A histidine sits in a loop of the FixH protein from Siphonobacter aquaeclarae, near strands rich in hydrophobic side chains. That patch is the target for a 122-residue nanobody. Every structure and binding effect here is computed rather than measured, and may be mistaken.

Target: MSRRYLKRVMNYLPHQHTLTIALPTALKKGELVCHHLTQKYQDFKVSLARVPNSLVRLTTEHMASGRWLVQVFWTDGDREYFLEEELMIRG

Starting nanobody: QVQLVESGGGSAQPGGSLRLSCAVSGSISNAAAIGWFRQAPGKQRELVARIAILPGTINYADSVKGRFTISRDNGWNTVYLQSNSLKPEDSAVYYCNVKNLVETPEEPYDYWGQGTQVTVSS

Predicted starting complex, target first:
Amino acid sequence: MSRRYLKRVMNYLPHQHTLTIALPTALKKGELVCHHLTQKYQDFKVSLARVPNSLVRLTTEHMASGRWLVQVFWTDGDREYFLEEELMIRG
Amino acid sequence: QVQLVESGGGSAQPGGSLRLSCAVSGSISNAAAIGWFRQAPGKQRELVARIAILPGTINYADSVKGRFTISRDNGWNTVYLQSNSLKPEDSAVYYCNVKNLVETPEEPYDYWGQGTQVTVSS
């Protein structure tokens, strides 16, 4: 059984306009990609570097309401990783 | 990584105008918004005007709507605040701000300039 069935990686805090992302490994280099599932022109990405404690906070203040797919691609220097979650953003 | 330098502050009479400029250096590829805040003595820093980079939405504080205009050049090298119909209550230090999309140990949410003083006489 995969460990991702047992652990939440992303925690959305709508009153704080914040999505917290707790990666299972350190991030040396990576990319956060956010897809709006009905309005592709809303899509964006963020370059990430040197996140040793594996915590990233994304502001949602300017994200449109609706369903989003949030993807993280990264390496710890040895292996490459990928995680994704669907979220409902309350705008 | 981002440096912001404000200019254009000074003294004005009530009803006068000032044009503030923010020189932006460094990469803003991860920026969510660029704008202006102000802080009067004894008060908390407050938003004045902001451009969200995607989708380009502009927001103004209610106290400046119709009087102040935020703009930028095509390359985001300079962001301006045209401040018309100035009032004594507009007196404050004005700060340029870049808000990043993410905060990490290596990247703060906010970059700030040094500020420029605007003083409107009574």
């Amino acid at each position: 059984m995969s460990r991702r069935y047992l652990k939440r990686v992303m925690n959305y805090l709508p009153h704080q306009h914040t999505l917290t992302i707790a990666l299972p490994t350190a991030l040396k280099k990576g990319e956060l990609v956010c897809h709006h599932l009905t309005q592709k022109y809303q899509d964006f990405k963020v370059s990430l570097a040197r996140v040793p404690n594996s915590l990233v906070r994304l502001t949602t203040e300017h994200m449109a309401s609706g369903r989003w797919l949030v993807q993280v691609f990264w390496t710890d220097g040895d292996r490459e990783y990928f995680l994704e979650e669907e979220l409902m953003i309350r705008g | 990584q981002v440096q912001l330098v404000e200019s254009g502050g000074g003294s004005a009479q009530p009803g006068g105008s000032l044009r503030l400029s923010c020189a932006v250096s460094g990469s803003i590829s991860n920026a969510a918004a660029i704008g202006w805040f102000r802080q009067a003595p004894g008060k908390q820093r407050e938003l004045v005007a902001r451009i969200a980079i995607l989708p380009g939405t502009i927001n103004y504080a209610d106290s400046v709507k119709g009087r102040f205009t935020i703009s930028r050049d095509n390359g985001w090298n300079t962001v301006y605040l045209q401040s018309n119909s100035l009032k004594p209550e507009d007196s404050a230090v004005y700060y340029c701000n870049v808000k990043n999309l993410v905060e990490t140990p290596e990247e703060p949410y906010d970059y700030w300039g040094q500020g420029t003083q605007v003083t409107v006489s009574s």

Numbering runs sequentially along each chain, not by an antibody scheme. At the start, the binder's CDR3 loop pairs backbone to backbone with the target's Arg57 and Thr59, CDR1 touches the target's Val46 and Ser47, and CDR2 meets its Glu61 and that histidine, His62. Each variant is built on and compared with the incumbent, the best design so far.

## Position 30

Does the N30Q variant bind more or less avidly than the starting design?

Prediction: More avidly.

In CDR1, Asn30 rests on the target's Val46 and hydrogen-bonds to the backbone of Ser47. Glutamine keeps both contacts, packs against Ser47 and adds a hydrogen bond to it, probably thanks to its longer reach. N30Q is carried forward.

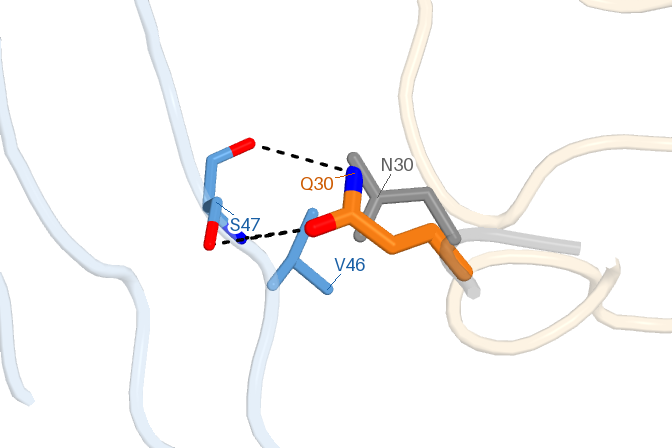
N30Q beside the target's Val46 and Ser47, with the old side chain gray, the new one orange and target residues blue. Throughout, dashed lines are the polar contacts of just the one model drawn; a bond that most other predictions lack is treated as absent in the text.

## Position 109

In which direction does Y109H push binding?

Prediction: Steeply downward.

CDR3's Tyr109 lies against the target's Arg57 and Thr59 and hydrogen-bonds to their backbone. Histidine is shorter and may be unable to do both jobs, though the variant yields no reliable structure to check. Tyrosine stays.

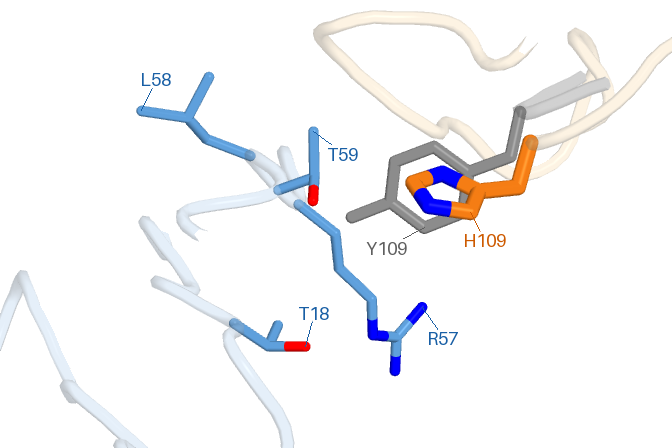
Y109H near the target's Arg57, Leu58 and Thr59.

## Position 102

Is V102I worth synthesizing for tighter binding?

Prediction: No, it probably binds worse.

CDR3's Val102 nestles among the target's Val46, Val56 and Leu58. Isoleucine touches the same residues, so its extra carbon finds no new partner. Other binder contacts shift both ways, without clearly explaining the decline. Valine stays.

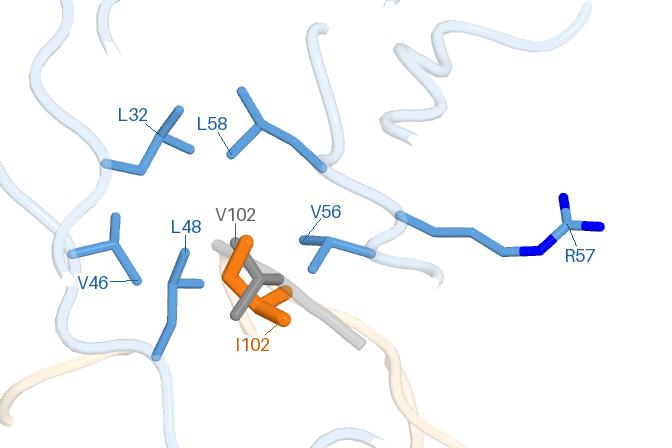
V102I among the target's Val46, Val56 and Leu58.

## Positions 99 and 101

Would I regret ordering K99H with L101W?

Prediction: Probably; binding gets much worse.

In CDR3, Lys99 leans on the target's Thr59, while Leu101 covers the target's Phe44 and Val46. The variant gives no trustworthy pose, and the blame cannot be divided between the replacements. Neither is kept.

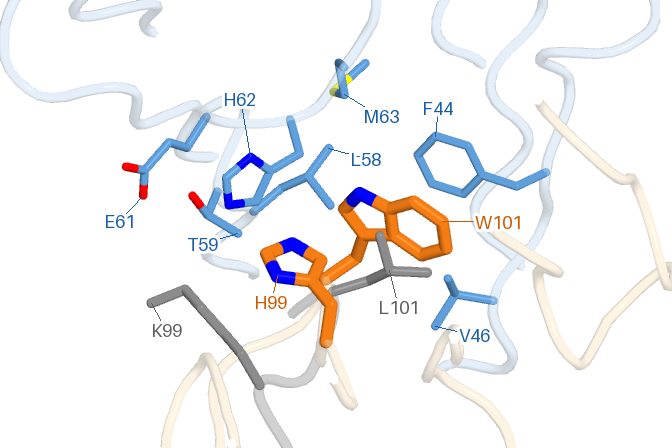
K99H and L101W near the target's Phe44, Val46, Thr59 and Glu61.

## Position 54

Is binding better after L54W?

Prediction: No, it's worse.

CDR2's Leu54 only grazes the target's Asp43, Phe44 and His62. Tryptophan might seem a way to close the gap, but the variant has no dependable pose, leaving the cause unclear. Leucine stays.

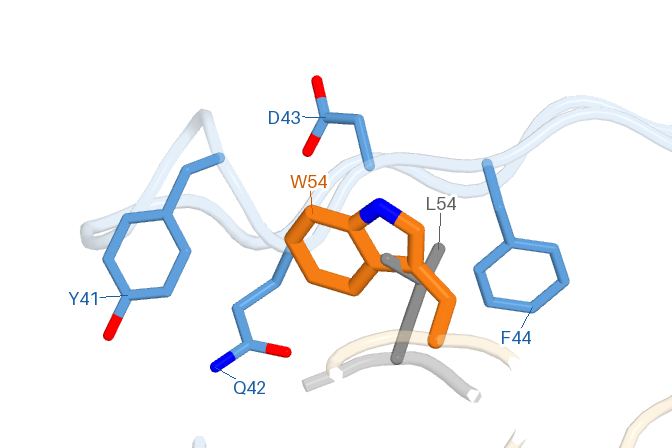
L54W near the target's Gln42, Asp43 and Phe44.

## Positions 101 and 103

Does L101W with E103S improve or worsen binding?

Prediction: It improves it greatly.

Trp101 keeps leucine's contacts, including the backbone hydrogen bond to the target's Thr59, and spreads onto the target's Leu58, His62 and Met63. A broad ring plausibly suits this largely hydrophobic patch. Ser103 gives up glutamate's salt bridge to the target's Arg57 but retains the backbone bond.

The binder's Lys99 also gains a salt bridge to the target's Glu61, while its Glu106 loses one to the target's Arg50. This comparison cannot apportion the credit, but it shows that tryptophan can fit here. Both replacements enter the incumbent.

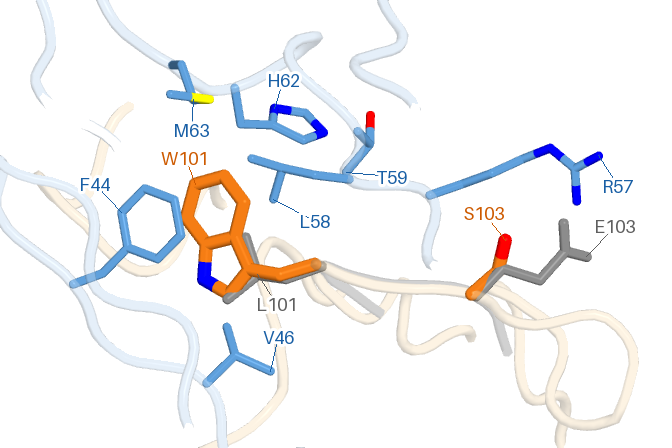
L101W and E103S with the target's Phe44, Arg57, Leu58, His62 and Met63.

## Position 104

Does the T104I variant bind more or less avidly?

Prediction: About equally avidly.

CDR3's Thr104 touches the target's Val51, and isoleucine reaches Val56 too. Small gains and losses elsewhere may cancel that extra hydrophobic contact. Threonine stays.

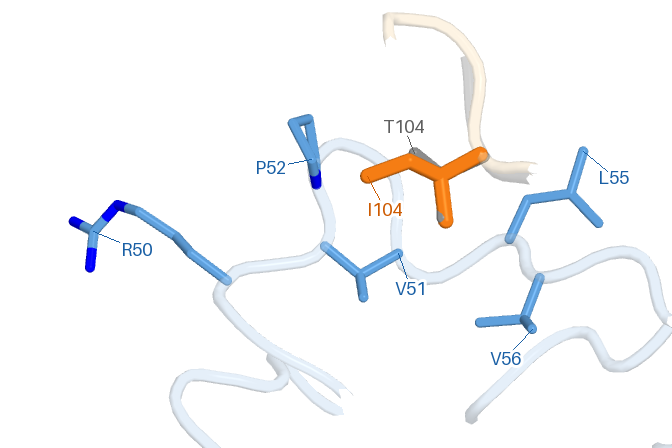
T104I beside the target's Val51 and Val56.

## Position 101

Which way does W101I push binding?

Prediction: Sharply downward.

Isoleucine still covers the target's Phe44, Val46 and Leu58 but misses His62 and Met63, and the binder's Lys99 loses its salt bridge. Being hydrophobic is apparently not enough without the ring's span. Tryptophan stays.

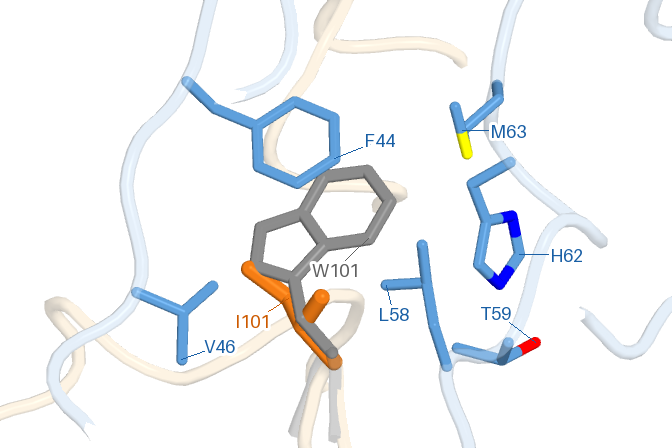
W101I with the target's Phe44, Leu58, His62 and Met63.

## Positions 30 and 101

Is Q30S with W101R worth making for tighter binding?

Prediction: No, it likely binds worse.

Ser30 scarcely reaches the target's Val46 and Ser47, losing glutamine's backbone hydrogen bond. Arg101 holds the target's Phe44 and Val46 but drops Leu58, His62 and Met63, and brings a charge to a greasy patch. Either replacement could be responsible, and neither is kept.

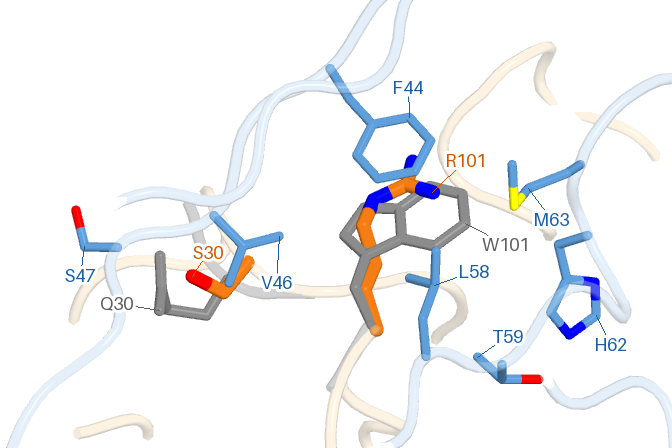
Q30S and W101R near the target's Phe44, Val46, Ser47 and His62.

## Positions 99 and 101

Is K99Q with W101L an order I'd regret?

Prediction: Very likely; binding falls a long way.

Gln99 trades lysine's salt bridge with the target's Glu61 for neutral hydrogen bonds to Glu61 and His62. Leu101 retreats from the target's Leu58, His62 and Met63. Charge pairing and ring coverage vanish together, so their costs cannot be separated. The incumbent stands.

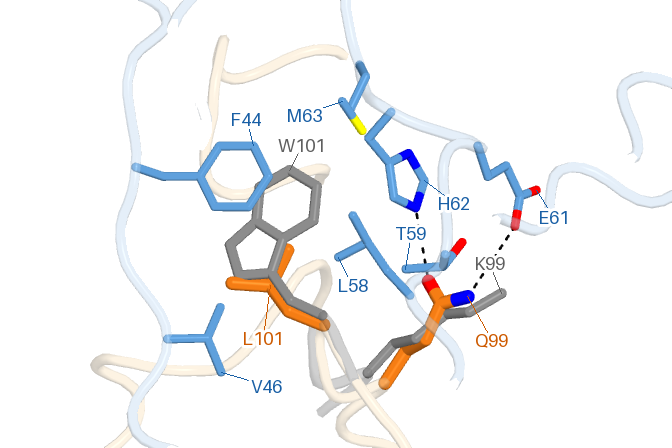
K99Q and W101L near the target's Leu58, Glu61, His62 and Met63.

## Position 105

Is binding better after P105A, or not?

Prediction: Better, yes.

CDR3's Pro105 rests on the target's Asn53 and Leu55, whereas alanine only brushes Asn53. Less contact hardly explains a gain. Removing proline's rigid ring may let the loop settle, and the binder's Glu106 does regain its salt bridge to the target's Arg50. P105A is carried forward.

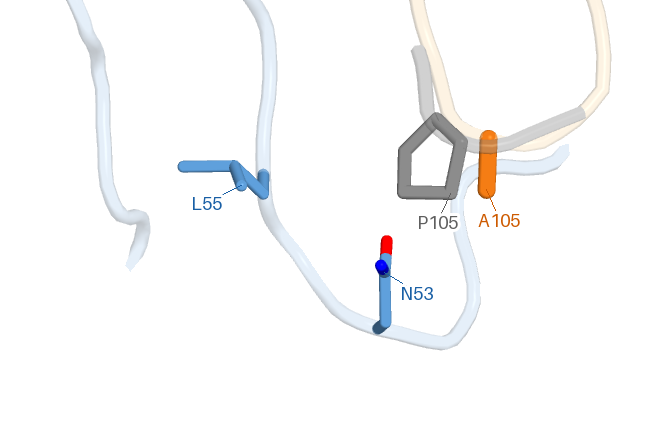
P105A beside the target's Asn53 and Leu55.

## Position 102 revisited

Does V102I improve or worsen binding in this incumbent?

Prediction: Neither; it looks neutral.

Val102 now touches the target's Leu48 as well as Val46, Val56 and Leu58. Isoleucine keeps all but Leu48, while the binder picks up a little packing elsewhere. In neither background does the larger side chain find a new partner, so valine stays.

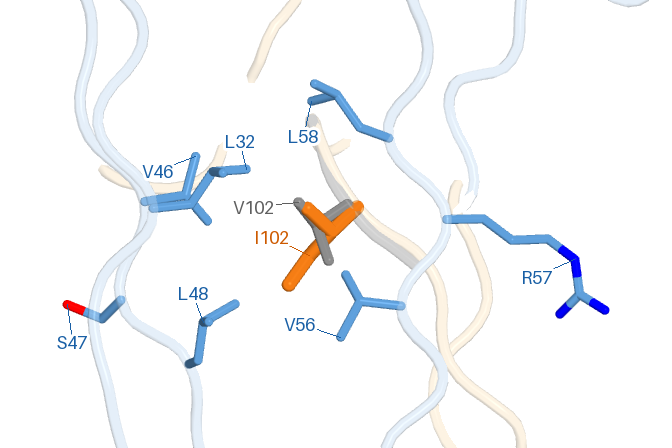
V102I among the target's Val46, Leu48, Val56 and Leu58.

## Positions 30 and 55

Does the variant with Q30S and P55W bind more or less avidly?

Prediction: Far less avidly.

Ser30 again loses the hydrogen bond to the target's Ser47. In CDR2, Pro55 touches the target's Tyr41, while tryptophan meets Gln42 instead. The binder's Lys99 also loses its salt bridge. Neither replacement is tested alone, and both are dropped.

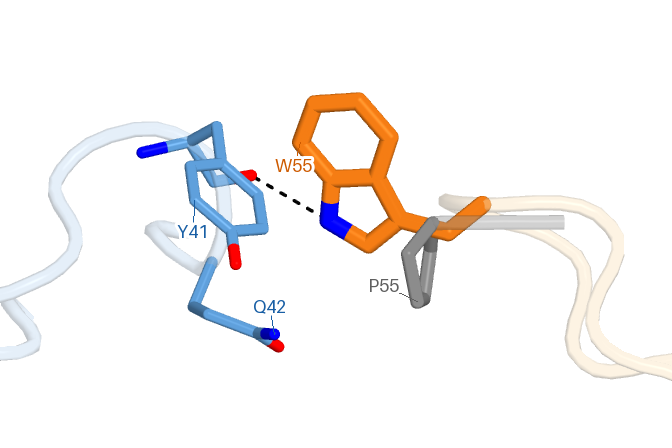
P55W beside the target's Tyr41 and Gln42.

## Position 101 revisited

In which direction does W101L alone push binding?

Prediction: Strongly downward.

Leucine keeps the target's Phe44 and Val46 and the backbone bond to Thr59, but surrenders Leu58, His62 and Met63. With the binder's Ser103 still present, this reversal isolates tryptophan's value and suggests that it drove much of the earlier paired gain. It stays.

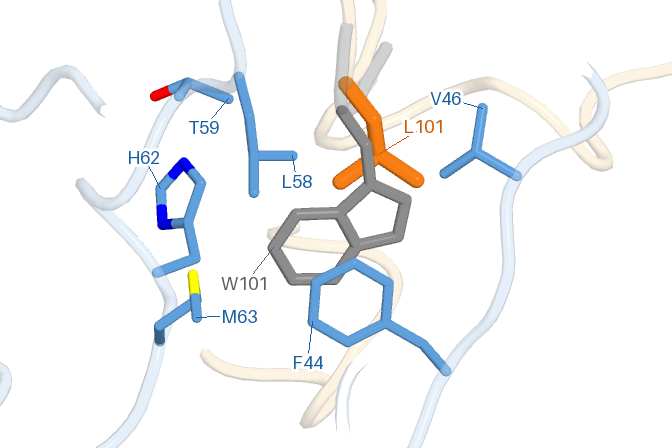
W101L with the target's Phe44, Leu58, His62 and Met63.

## Positions 52 and 55

Is A52S with P55K worth synthesizing for tighter binding?

Prediction: Yes, likely worth it.

In CDR2, Ala52 hardly touches the target's His62, but serine packs against it and adds a hydrogen bond. Lys55 leaves proline's partner, the target's Tyr41, to lie along His62, Met63 and Ala64 and hydrogen-bond to the backbone of Glu61. A small hydroxyl and a long, flexible chain both seem suited to this loop, though their shares are unknown. Both enter the incumbent.

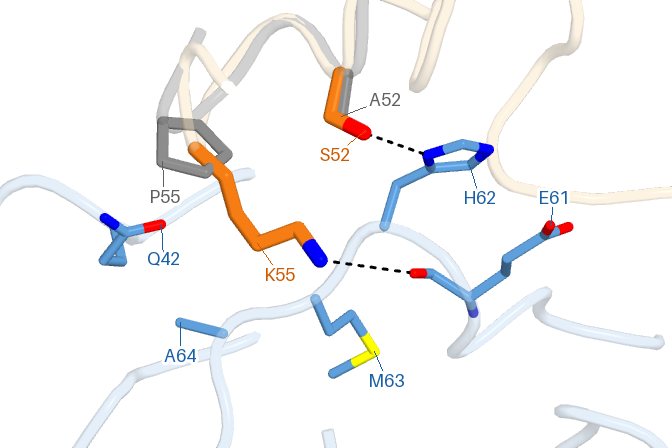
A52S and P55K by the target's Glu61, His62, Met63 and Ala64, with the old binder laid onto the new pose.

## Position 52

Would I regret ordering S52W?

Prediction: Probably; binding gets worse.

Tryptophan still hydrogen-bonds to the target's His62 and adds contact with Glu61. However, the binder's Ala32, Ala33 and Arg50 all lose their packing on His62, suggesting that the ring crowds out its neighbors. Serine stays.

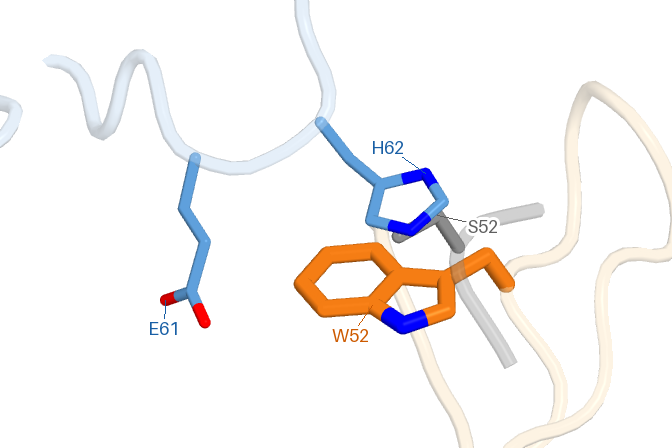
S52W beside the target's Glu61 and His62.

## Positions 30 and 55

Is binding better after Q30N with K55P?

Prediction: No, it's worse.

Both replacements restore starting residues. Asn30 keeps the contact with the target's Val46 and the bond to Ser47's backbone. Pro55 returns to the target's Tyr41, abandoning the stretch from Glu61 to Ala64. The contacts point toward losing lysine, but the paired change cannot prove it. The incumbent stands.

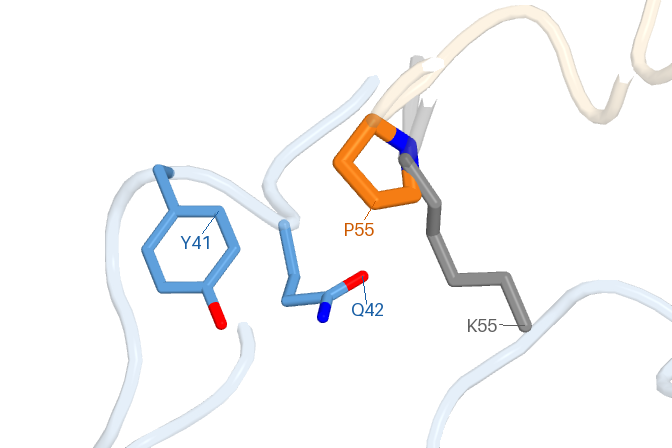
K55P near the target's Tyr41 and Gln42, with the old binder laid onto the new pose.

## What this target wants

The best design carries N30Q, A52S, P55K, L101W, E103S and P105A. It has a confidently modelled interface and is predicted to bind far better than the start.

Final nanobody: QVQLVESGGGSAQPGGSLRLSCAVSGSISQAAAIGWFRQAPGKQRELVARISILKGTINYADSVKGRFTISRDNGWNTVYLQSNSLKPEDSAVYYCNVKNWVSTAEEPYDYWGQGTQVTVSS

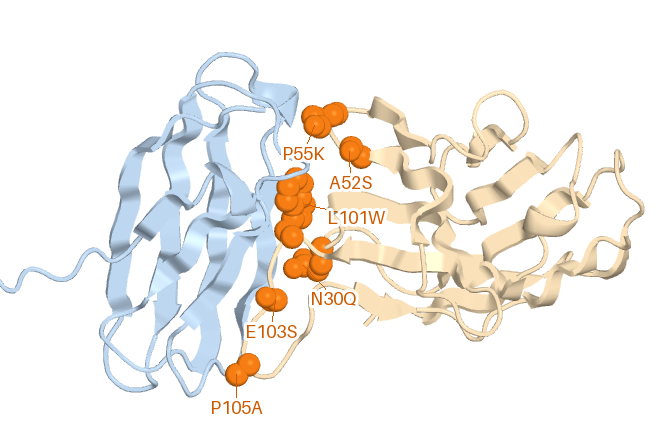
The whole final complex, with the target pale blue, the binder pale orange and side chains that differ from the start as orange spheres.

Above all, the predictions favor tryptophan at binder position 101, spanning the target's Phe44, Val46, Leu58, His62 and Met63. Beside it, they favor a compact valine at 102 and tyrosine at 109, with CDR3 pairing to the backbone of the target's Arg57 and Thr59. Serine suffices at 103, alanine is preferred to proline at 105, and glutamine at 30 reaches the target's Ser47.

Around the target's His62, they favor small side chains such as the binder's Ser52, along with Lys55 lying against the loop and Lys99 pairing with the target's Glu61. The evidence for both lysines comes only from combined replacements.

The predictions argue against leucine or isoleucine at binder position 101, histidine at 109, and tryptophan at 52 or 54. Extra bulk at 102 or 104 earns nothing. A large side chain appears to pay where it covers new target surface without displacing its neighbors.